Researcher: The target is a cullin neddylation domain-containing protein from Kingdonia uniflora, possibly just one domain of it: MDFFEFNSKFTHTRTELKTPLLLTEEERWDKKTRIFEFINQNKTSEIDAMIIKVMKNHKVLAHQQLAKCVIELSKTFQPDEETIKKRIESLIEHRYMRRDELNDRKYWYVP

The starting binder is a nanobody: EVQLVESGGGVVQPGGSLRLSCVASRIISRIGAIAWYRQTPGNQRDWLATILSDGDAFYADSVKGRFTVSRDNAKNTVYLQMNSLRPEDTALYYCRDPLNDYWGQGTLVTVSS

Folding the sequences together gives this model.
């Protein structure tokens, strides 16, 4: 059980008497998985914040306009189009923005 | 640090044209995205147009077809060409750096007979 529970603050007291290959691979895999999840969570938060900022500034934008603006303003982090699309869908689901009644590729900011 | 200065405002008759300029001073590198807004007394600022660093531009429905935004990166300048002006276009016009939330001081456009 303890080998399956990941904790980024796991104690660093290791003995060289462990079976290094097996424990090292599991430790590497678990750490890699936690780091990946942490990076994705932080990346998601930054993308969401930028989408909201852009929508608040413009009030209404078509999808391609929003995506290009988010990419432009995210100078050090370049989200791909698929990731931006997923975050837009999430923000609509949580009512931070909505689709236009006539054009489902056009979005409105929801205050 | 960026300072934005709008110019080119004035008085024009309905149906006329004006070209506004937004000059970014003290920029060492090329300016990024720039947006245009306008404001009438007692109202919030309305977004009009945005131009990205690559020259791609998009517009509010209220000005689409009449207003055109362009850029001259060598001069660190963004322009707003306003055609077929109407009395309801009378406003104080601002350019904005949307990344850093800097506003210019505005340039007044009056459309009246």
């Amino acid at each position: 059980m303890d080998f399956f529970e990941f904790n980024s603050k796991f104690t660093h007291t290791r003995t060289e008497l462990k079976t290094p290959l097996l424990l090292t691979e599991e430790e590497r895999w678990d750490k890699k998985t936690r780091i990946f999840e942490f990076i994705n969570q932080n990346k998601t938060s930054e993308i969401d914040a930028m989408i909201i900022k852009v929508m608040k500034n413009h009030k209404v934008l078509a999808h391609q306009q929003l995506a290009k603006c988010v990419i432009e303003l995210s100078k050090t982090f370049q989200p791909d189009e698929e990731t931006i699309k997923k975050r837009i869908e999430s923000l609509i689901e949580h009512r931070y923005m909505r689709r236009d009644e006539l054009n489902d590729r056009k979005y409105w900011y929801v205050p | 640090e960026v300072q934005l200065v709008e110019s080119g405002g004035g008085v024009v008759q309905p149906g006329g044209s004006l070209r506004l300029s937004c000059v970014a001073s003290r920029i060492i590198s090329r300016i990024g995205a720039i947006a245009w807004y306008r404001q009438t007394p007692g109202n919030q600022r309305d977004w009009l147009a945005t131009i990205l660093s690559d020259g791609d531009a998009f517009y509010a429905d209220s000005v689409k077809g009449r207003f055109t935004v362009s850029r001259d990166n060598a001069k660190n300048t963004v322009y707003l060409q306003m055609n077929s002006l109407r009395p309801e276009d009378t406003a104080l016009y601002y350019c904005r750096d949307p990344l850093n939330d800097y506003w210019g001081q505005g340039t007044l456009v009056t459309v009246s007979s």

How does it sit?

Modeller: Structures and binding effects alike are computational predictions, with no experimental measurements behind them. Nanobody numbering is sequential along the chain.

The binder's CDR2 lies against a target helix. Its Phe58 rests on the target's Leu61, Gln65 and Cys69, and its Leu52 on Lys68 and Glu72. Binder Asp54 and Asp56 form salt bridges with Lys68, while Ser53 and CDR1's Ala33 hydrogen-bond to Glu72. The binder's Trp47 and Thr50 meet target His58, its Tyr37 and Arg96 meet Asn57, and its Asp61 pairs with Lys106. CDR3's Leu99 reaches the target's Lys53 and Leu73.

Researcher: With that as the reference, and all replacements on the binder, what about phenylalanine 58 to leucine, against target Leu61, Gln65 and Cys69?

Modeller: It comes out far behind in the prediction, with no reliable placement on the target. Leucine is also hydrophobic, but probably cannot cover the same surface as a flat ring.

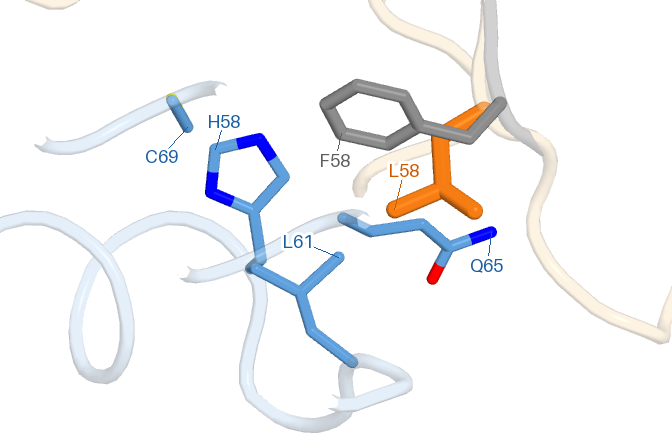
Phenylalanine 58 (gray) to leucine (orange), overlaid on the reference pose, with target His58, Leu61, Gln65 and Cys69 in blue. Dashes in these pictures mark polar contacts in a single prediction; some don't hold up in repeat predictions, and the text doesn't count them.

Researcher: Alanine 33 to serine? The alanine touches target Glu72 and bonds to it through its backbone.

Modeller: That is expected to hurt badly, and the docking becomes uncertain. The added hydroxyl may crowd a close fit against Glu72.

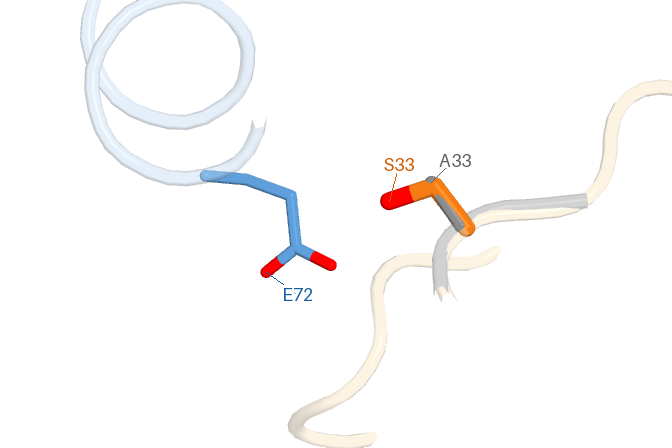
Alanine 33 to serine, overlaid on the reference pose beside target Glu72.

Researcher: And phenylalanine 58 to tyrosine, on the target's Leu61, Gln65 and Cys69?

Modeller: Much less likely to bind, by the model, which finds no convincing arrangement. The ring survives, so its hydroxyl presumably lacks room or a partner.

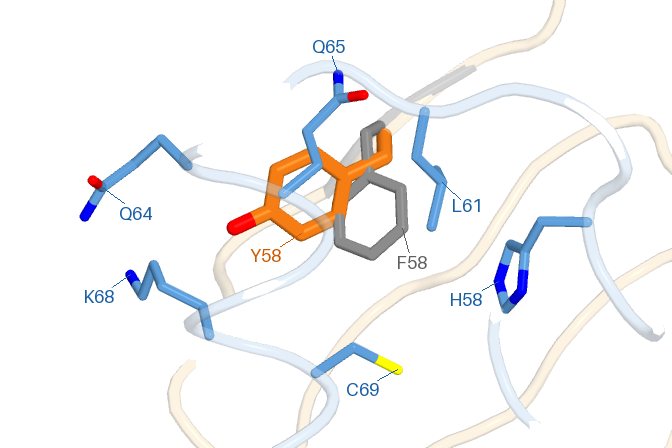
Phenylalanine 58 to tyrosine, overlaid on the reference pose near target Leu61, Gln65, Lys68 and Cys69.

Researcher: What about leucine 99 to arginine? Leucine lies on target Leu73, with a backbone bond to Lys53.

Modeller: It comes out ahead in the prediction and becomes the reference. Arginine hydrogen-bonds to the target's Glu72 backbone and lies along Leu73 and Lys75, despite sharing the lysine's charge. Binder Ala33 loses its backbone bond. The gain could come from the new contacts or simply from removing leucine.

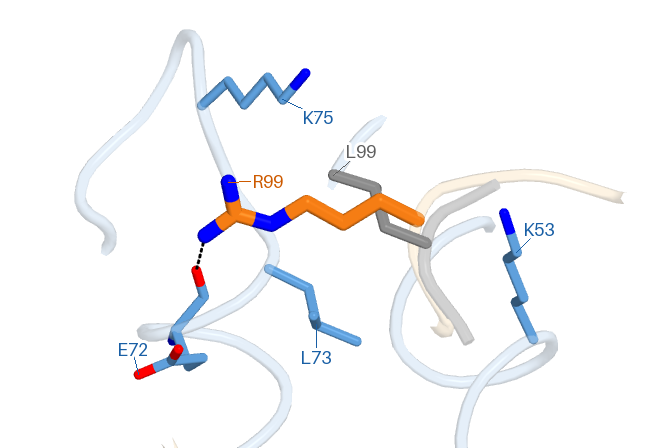
Leucine 99 to arginine, with target Lys53, Glu72, Leu73 and Lys75.

Researcher: Then arginine 99 to isoleucine, where arginine meets target Glu72, Leu73 and Lys75?

Modeller: The prediction puts it far behind, without a dependable pose. Leucine could dock here, so isoleucine's branching next to the backbone may strain the loop.

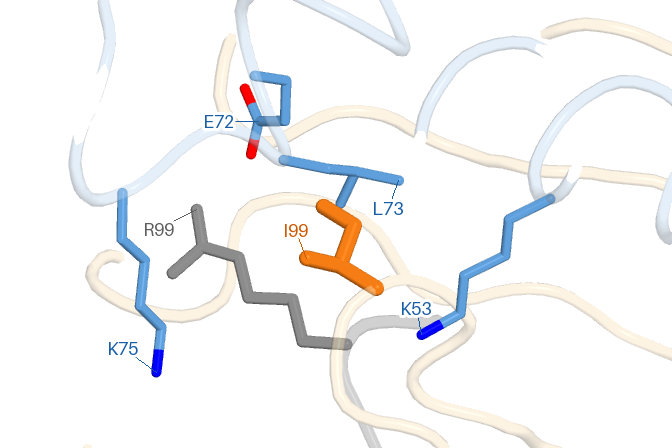
Arginine 99 to isoleucine, overlaid on the reference pose near target Glu72, Leu73 and Lys75.

Researcher: And arginine 99 to glycine, removing the side chain from those same target residues?

Modeller: About level in the prediction, so arginine stays. Glycine only grazes Lys53 and Leu73, but binder Ala33 regains its bond, and Tyr37 and Pro98 gain contacts with target Asn57. Arginine's own contacts look dispensable.

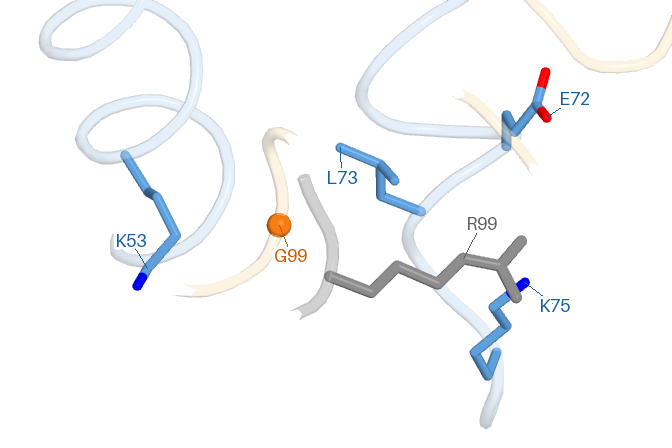
Arginine 99 to glycine, with target Lys53, Glu72, Leu73 and Lys75.

Researcher: How does phenylalanine 58 to glutamine fare on the target's Leu61, Gln65 and Cys69?

Modeller: It is expected to hurt greatly, and no trustworthy complex emerges. A flexible polar amide is probably a poor cover for leucine and cysteine.

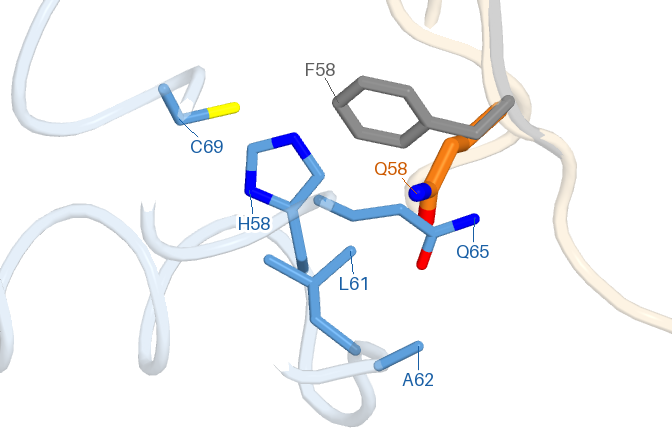
Phenylalanine 58 to glutamine, overlaid on the reference pose near target Leu61, Ala62, Gln65 and Cys69.

Researcher: Arginine 96 to tyrosine? In the reference, this arginine only brushes target Asn57.

Modeller: It is about as likely to bind, by the model, and is not kept. Tyrosine skims Lys53 and Asn57. Binder Asp101 gains a salt bridge with target Lys53, Ala33 bonds to Glu72, and Arg99 trades its charge conflict with Lys75 for a backbone bond. Why these bring no net gain is unclear.

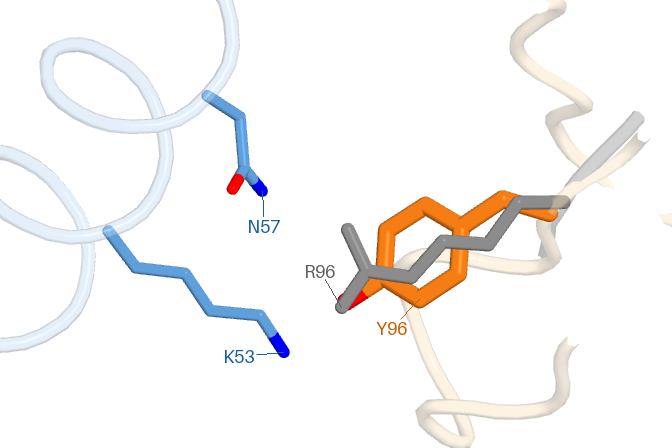
Arginine 96 to tyrosine, with target Lys53 and Asn57.

Researcher: Aspartate 54 to leucine, at a salt bridge with target Lys68?

Modeller: The prediction hardly moves, and aspartate stays. Leucine makes no lasting contact, so this bridge seems to add little, perhaps because water competes for the charges.

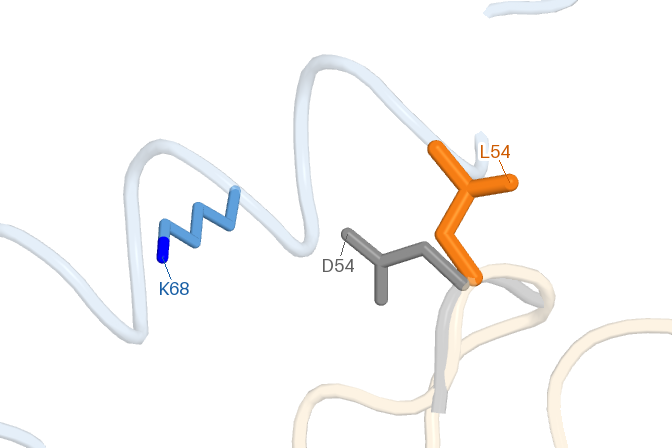
Aspartate 54 to leucine, with target Lys68.

Researcher: What of glycine 32 to lysine, in CDR1? Glycine scarcely reaches target Glu72.

Modeller: That comes out far behind in the prediction. Lysine only brushes Glu72 and Leu73, forming no salt bridge. Binder Pro98 gains contacts with target Asn57, but Ala33 loses its packing on Glu72 and Ser53 its backbone bond there. The bulk probably disturbs that close fit.

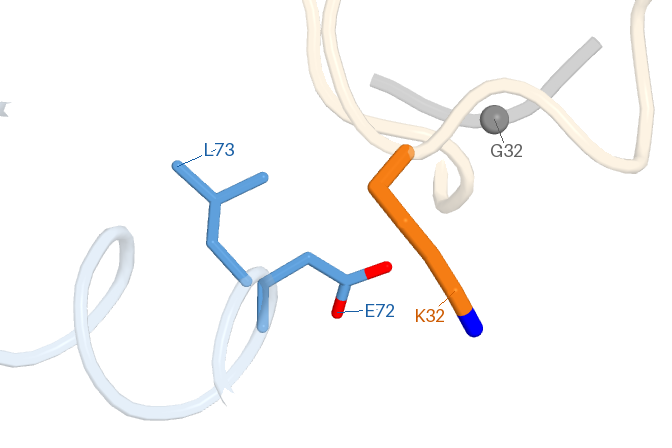
Glycine 32 to lysine, with target Glu72 and Leu73.

Researcher: Phenylalanine 58 to histidine, putting a different ring on target Leu61, Gln65 and Cys69?

Modeller: The model makes it far less likely to bind and cannot place it with confidence. Histidine's ring may be too small and polar for this patch.

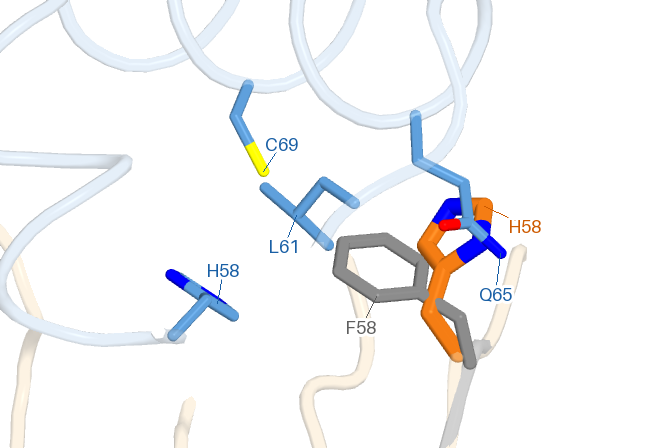
Phenylalanine 58 to histidine, overlaid on the reference pose near target His58, Leu61, Gln65 and Cys69.

Researcher: And arginine 99 to serine, in place of the reach to target Glu72, Leu73 and Lys75?

Modeller: No real change is predicted, so the reference stands. Serine touches Leu73 and bonds through its backbone to target Lys53, and binder Ala33 recovers its bond. With glycine also matching arginine, the earlier gain may owe most to shedding a bulky hydrophobic side chain.

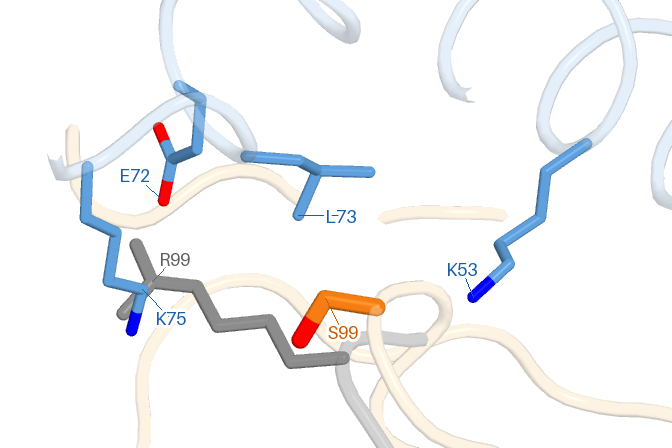
Arginine 99 to serine, with target Lys53, Glu72, Leu73 and Lys75.

Researcher: Leucine 52 to glutamate? The leucine lies across target Lys68 and Glu72.

Modeller: It is expected to hurt severely, leaving the binding mode unresolved. Glutamate could in principle pair with Lys68, but it likely sacrifices nonpolar packing and repels Glu72.

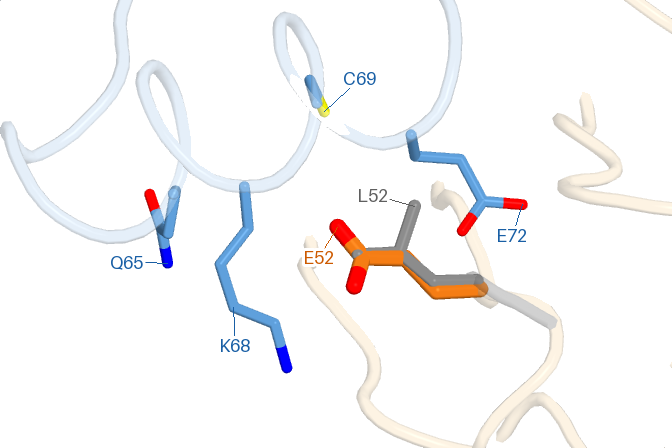
Leucine 52 to glutamate, overlaid on the reference pose near target Gln65, Lys68, Cys69 and Glu72.

Researcher: What about phenylalanine 58 to leucine with Arg99 now present? The ring still covers target Leu61, Gln65 and Cys69.

Modeller: Again it lands far behind in the prediction, with no credible docking. The CDR3 replacement apparently cannot make up for the ring.

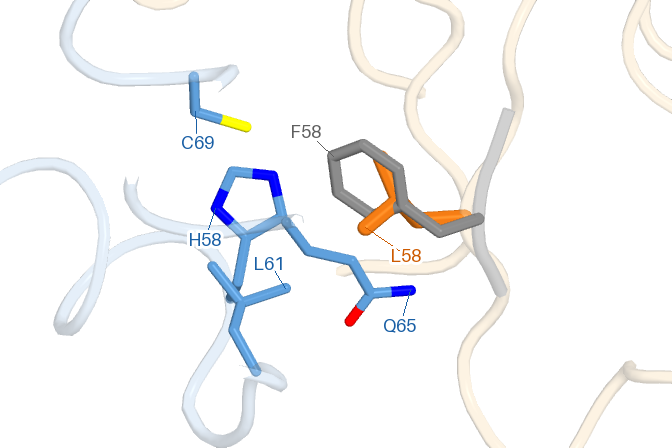
Phenylalanine 58 to leucine, overlaid on the reference pose beside target His58, Leu61, Gln65 and Cys69.

Researcher: Aspartate 56 to tyrosine, at the other salt bridge with target Lys68?

Modeller: This is more likely to bind, by the model, and is the new reference. Tyrosine lies against the target's Gln65 and Lys68. Covering their long side chains with a ring seems worth more than the charge pair.

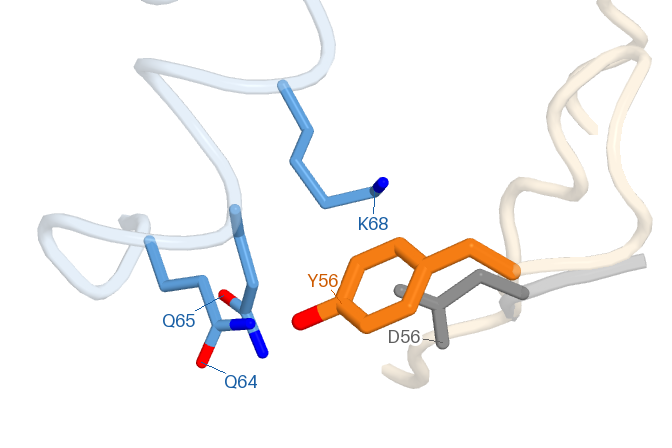
Aspartate 56 to tyrosine, with target Gln64, Gln65 and Lys68.

Researcher: Proline 98 to leucine? Proline makes only glancing contact with target Lys53, Asn57 and Leu73.

Modeller: It is expected to help, and joins the reference. Leucine settles against Leu73, although binder Arg99 loses a backbone bond to target Lys53. Firmer hydrophobic contact is the likely reason, and a freer loop may contribute.

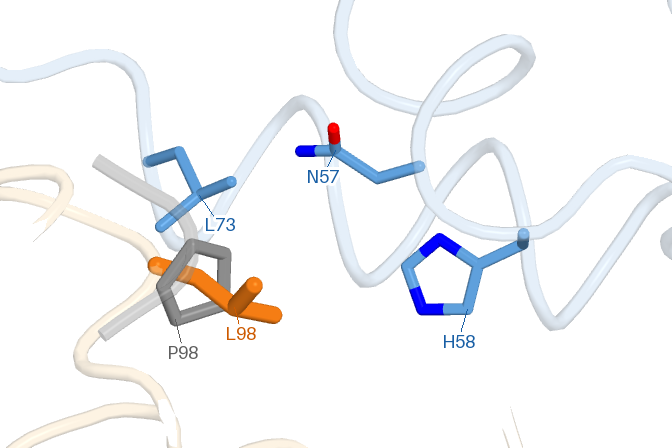
Proline 98 to leucine, with target Asn57, His58 and Leu73.

Researcher: Phenylalanine 58 to serine? The ring now touches target His58 as well as Leu61, Gln65 and Cys69.

Modeller: It falls far behind in the prediction, and its position on the target is uncertain. Serine probably leaves a hollow where the ring sat.

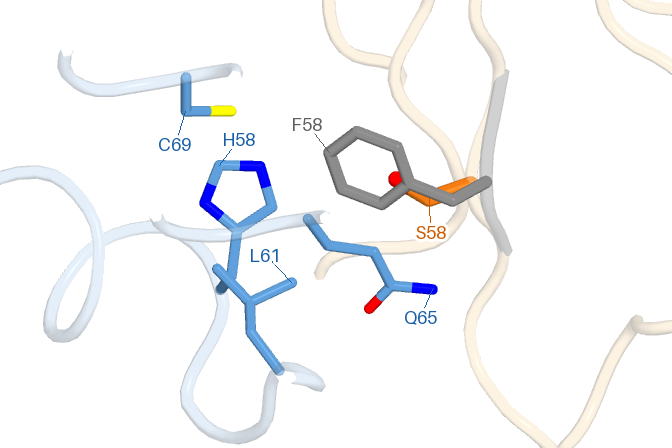
Phenylalanine 58 to serine, overlaid on the reference pose near target His58, Leu61, Gln65 and Cys69.

Researcher: And tyrosine 56 to phenylalanine, where tyrosine rests on target Gln65 and Lys68?

Modeller: The two are roughly even in the prediction, and tyrosine is retained. Phenylalanine keeps those contacts and adds target Gln64, while binder Phe58 loses touch with Cys69. The ring appears to matter more than the hydroxyl.

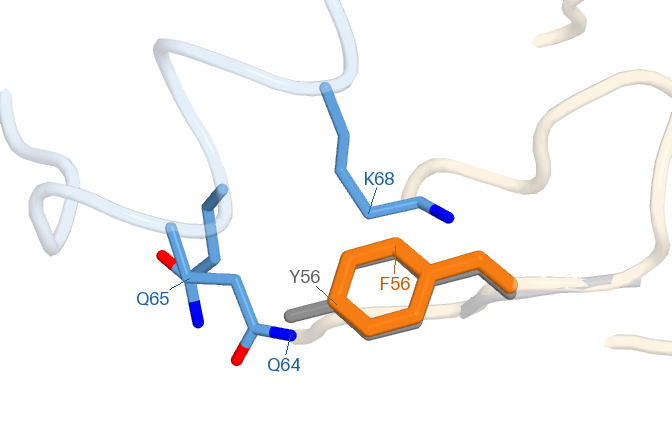
Tyrosine 56 to phenylalanine, with target Gln64, Gln65 and Lys68.

Researcher: Which design is best overall?

Modeller: The one carrying leucine 99 to arginine, aspartate 56 to tyrosine and proline 98 to leucine. It comes out far ahead of the start in the prediction, with a confidently modelled interface: EVQLVESGGGVVQPGGSLRLSCVASRIISRIGAIAWYRQTPGNQRDWLATILSDGYAFYADSVKGRFTVSRDNAKNTVYLQMNSLRPEDTALYYCRDLRNDYWGQGTLVTVSS

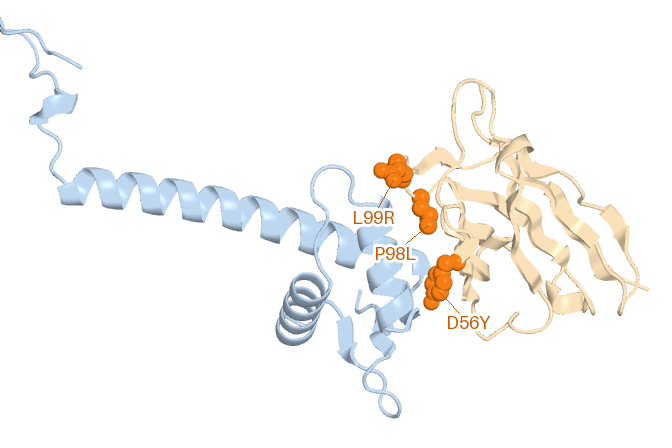
The final complex, with the target pale blue, the binder pale orange and side chains that differ from the start as orange spheres.

Researcher: So what does this target want from a binder?

Modeller: The predictions favor close, mostly nonpolar packing along its helix from Gln65 to Leu73. Binder position 58 needs phenylalanine over the target's Leu61, Gln65 and Cys69; leucine, tyrosine, glutamine, histidine and serine all fare far worse. They also favor leucine at binder 52 across Lys68 and Glu72, an aromatic ring at 56 on Gln65 and Lys68, and leucine at 98 against Leu73.

Beside target Glu72, they favor keeping the binder's Gly32 and Ala33 small. Position 99 accepts arginine, glycine or serine, while 54 and 96 tolerate the replacements tried. The contacts with the target's Asn57, His58 and Lys106 persist, but their importance is largely untested.

The model argues against glutamate at 52, leucine and especially isoleucine at 99, and preserving a salt bridge to Lys68 where a ring could pack instead.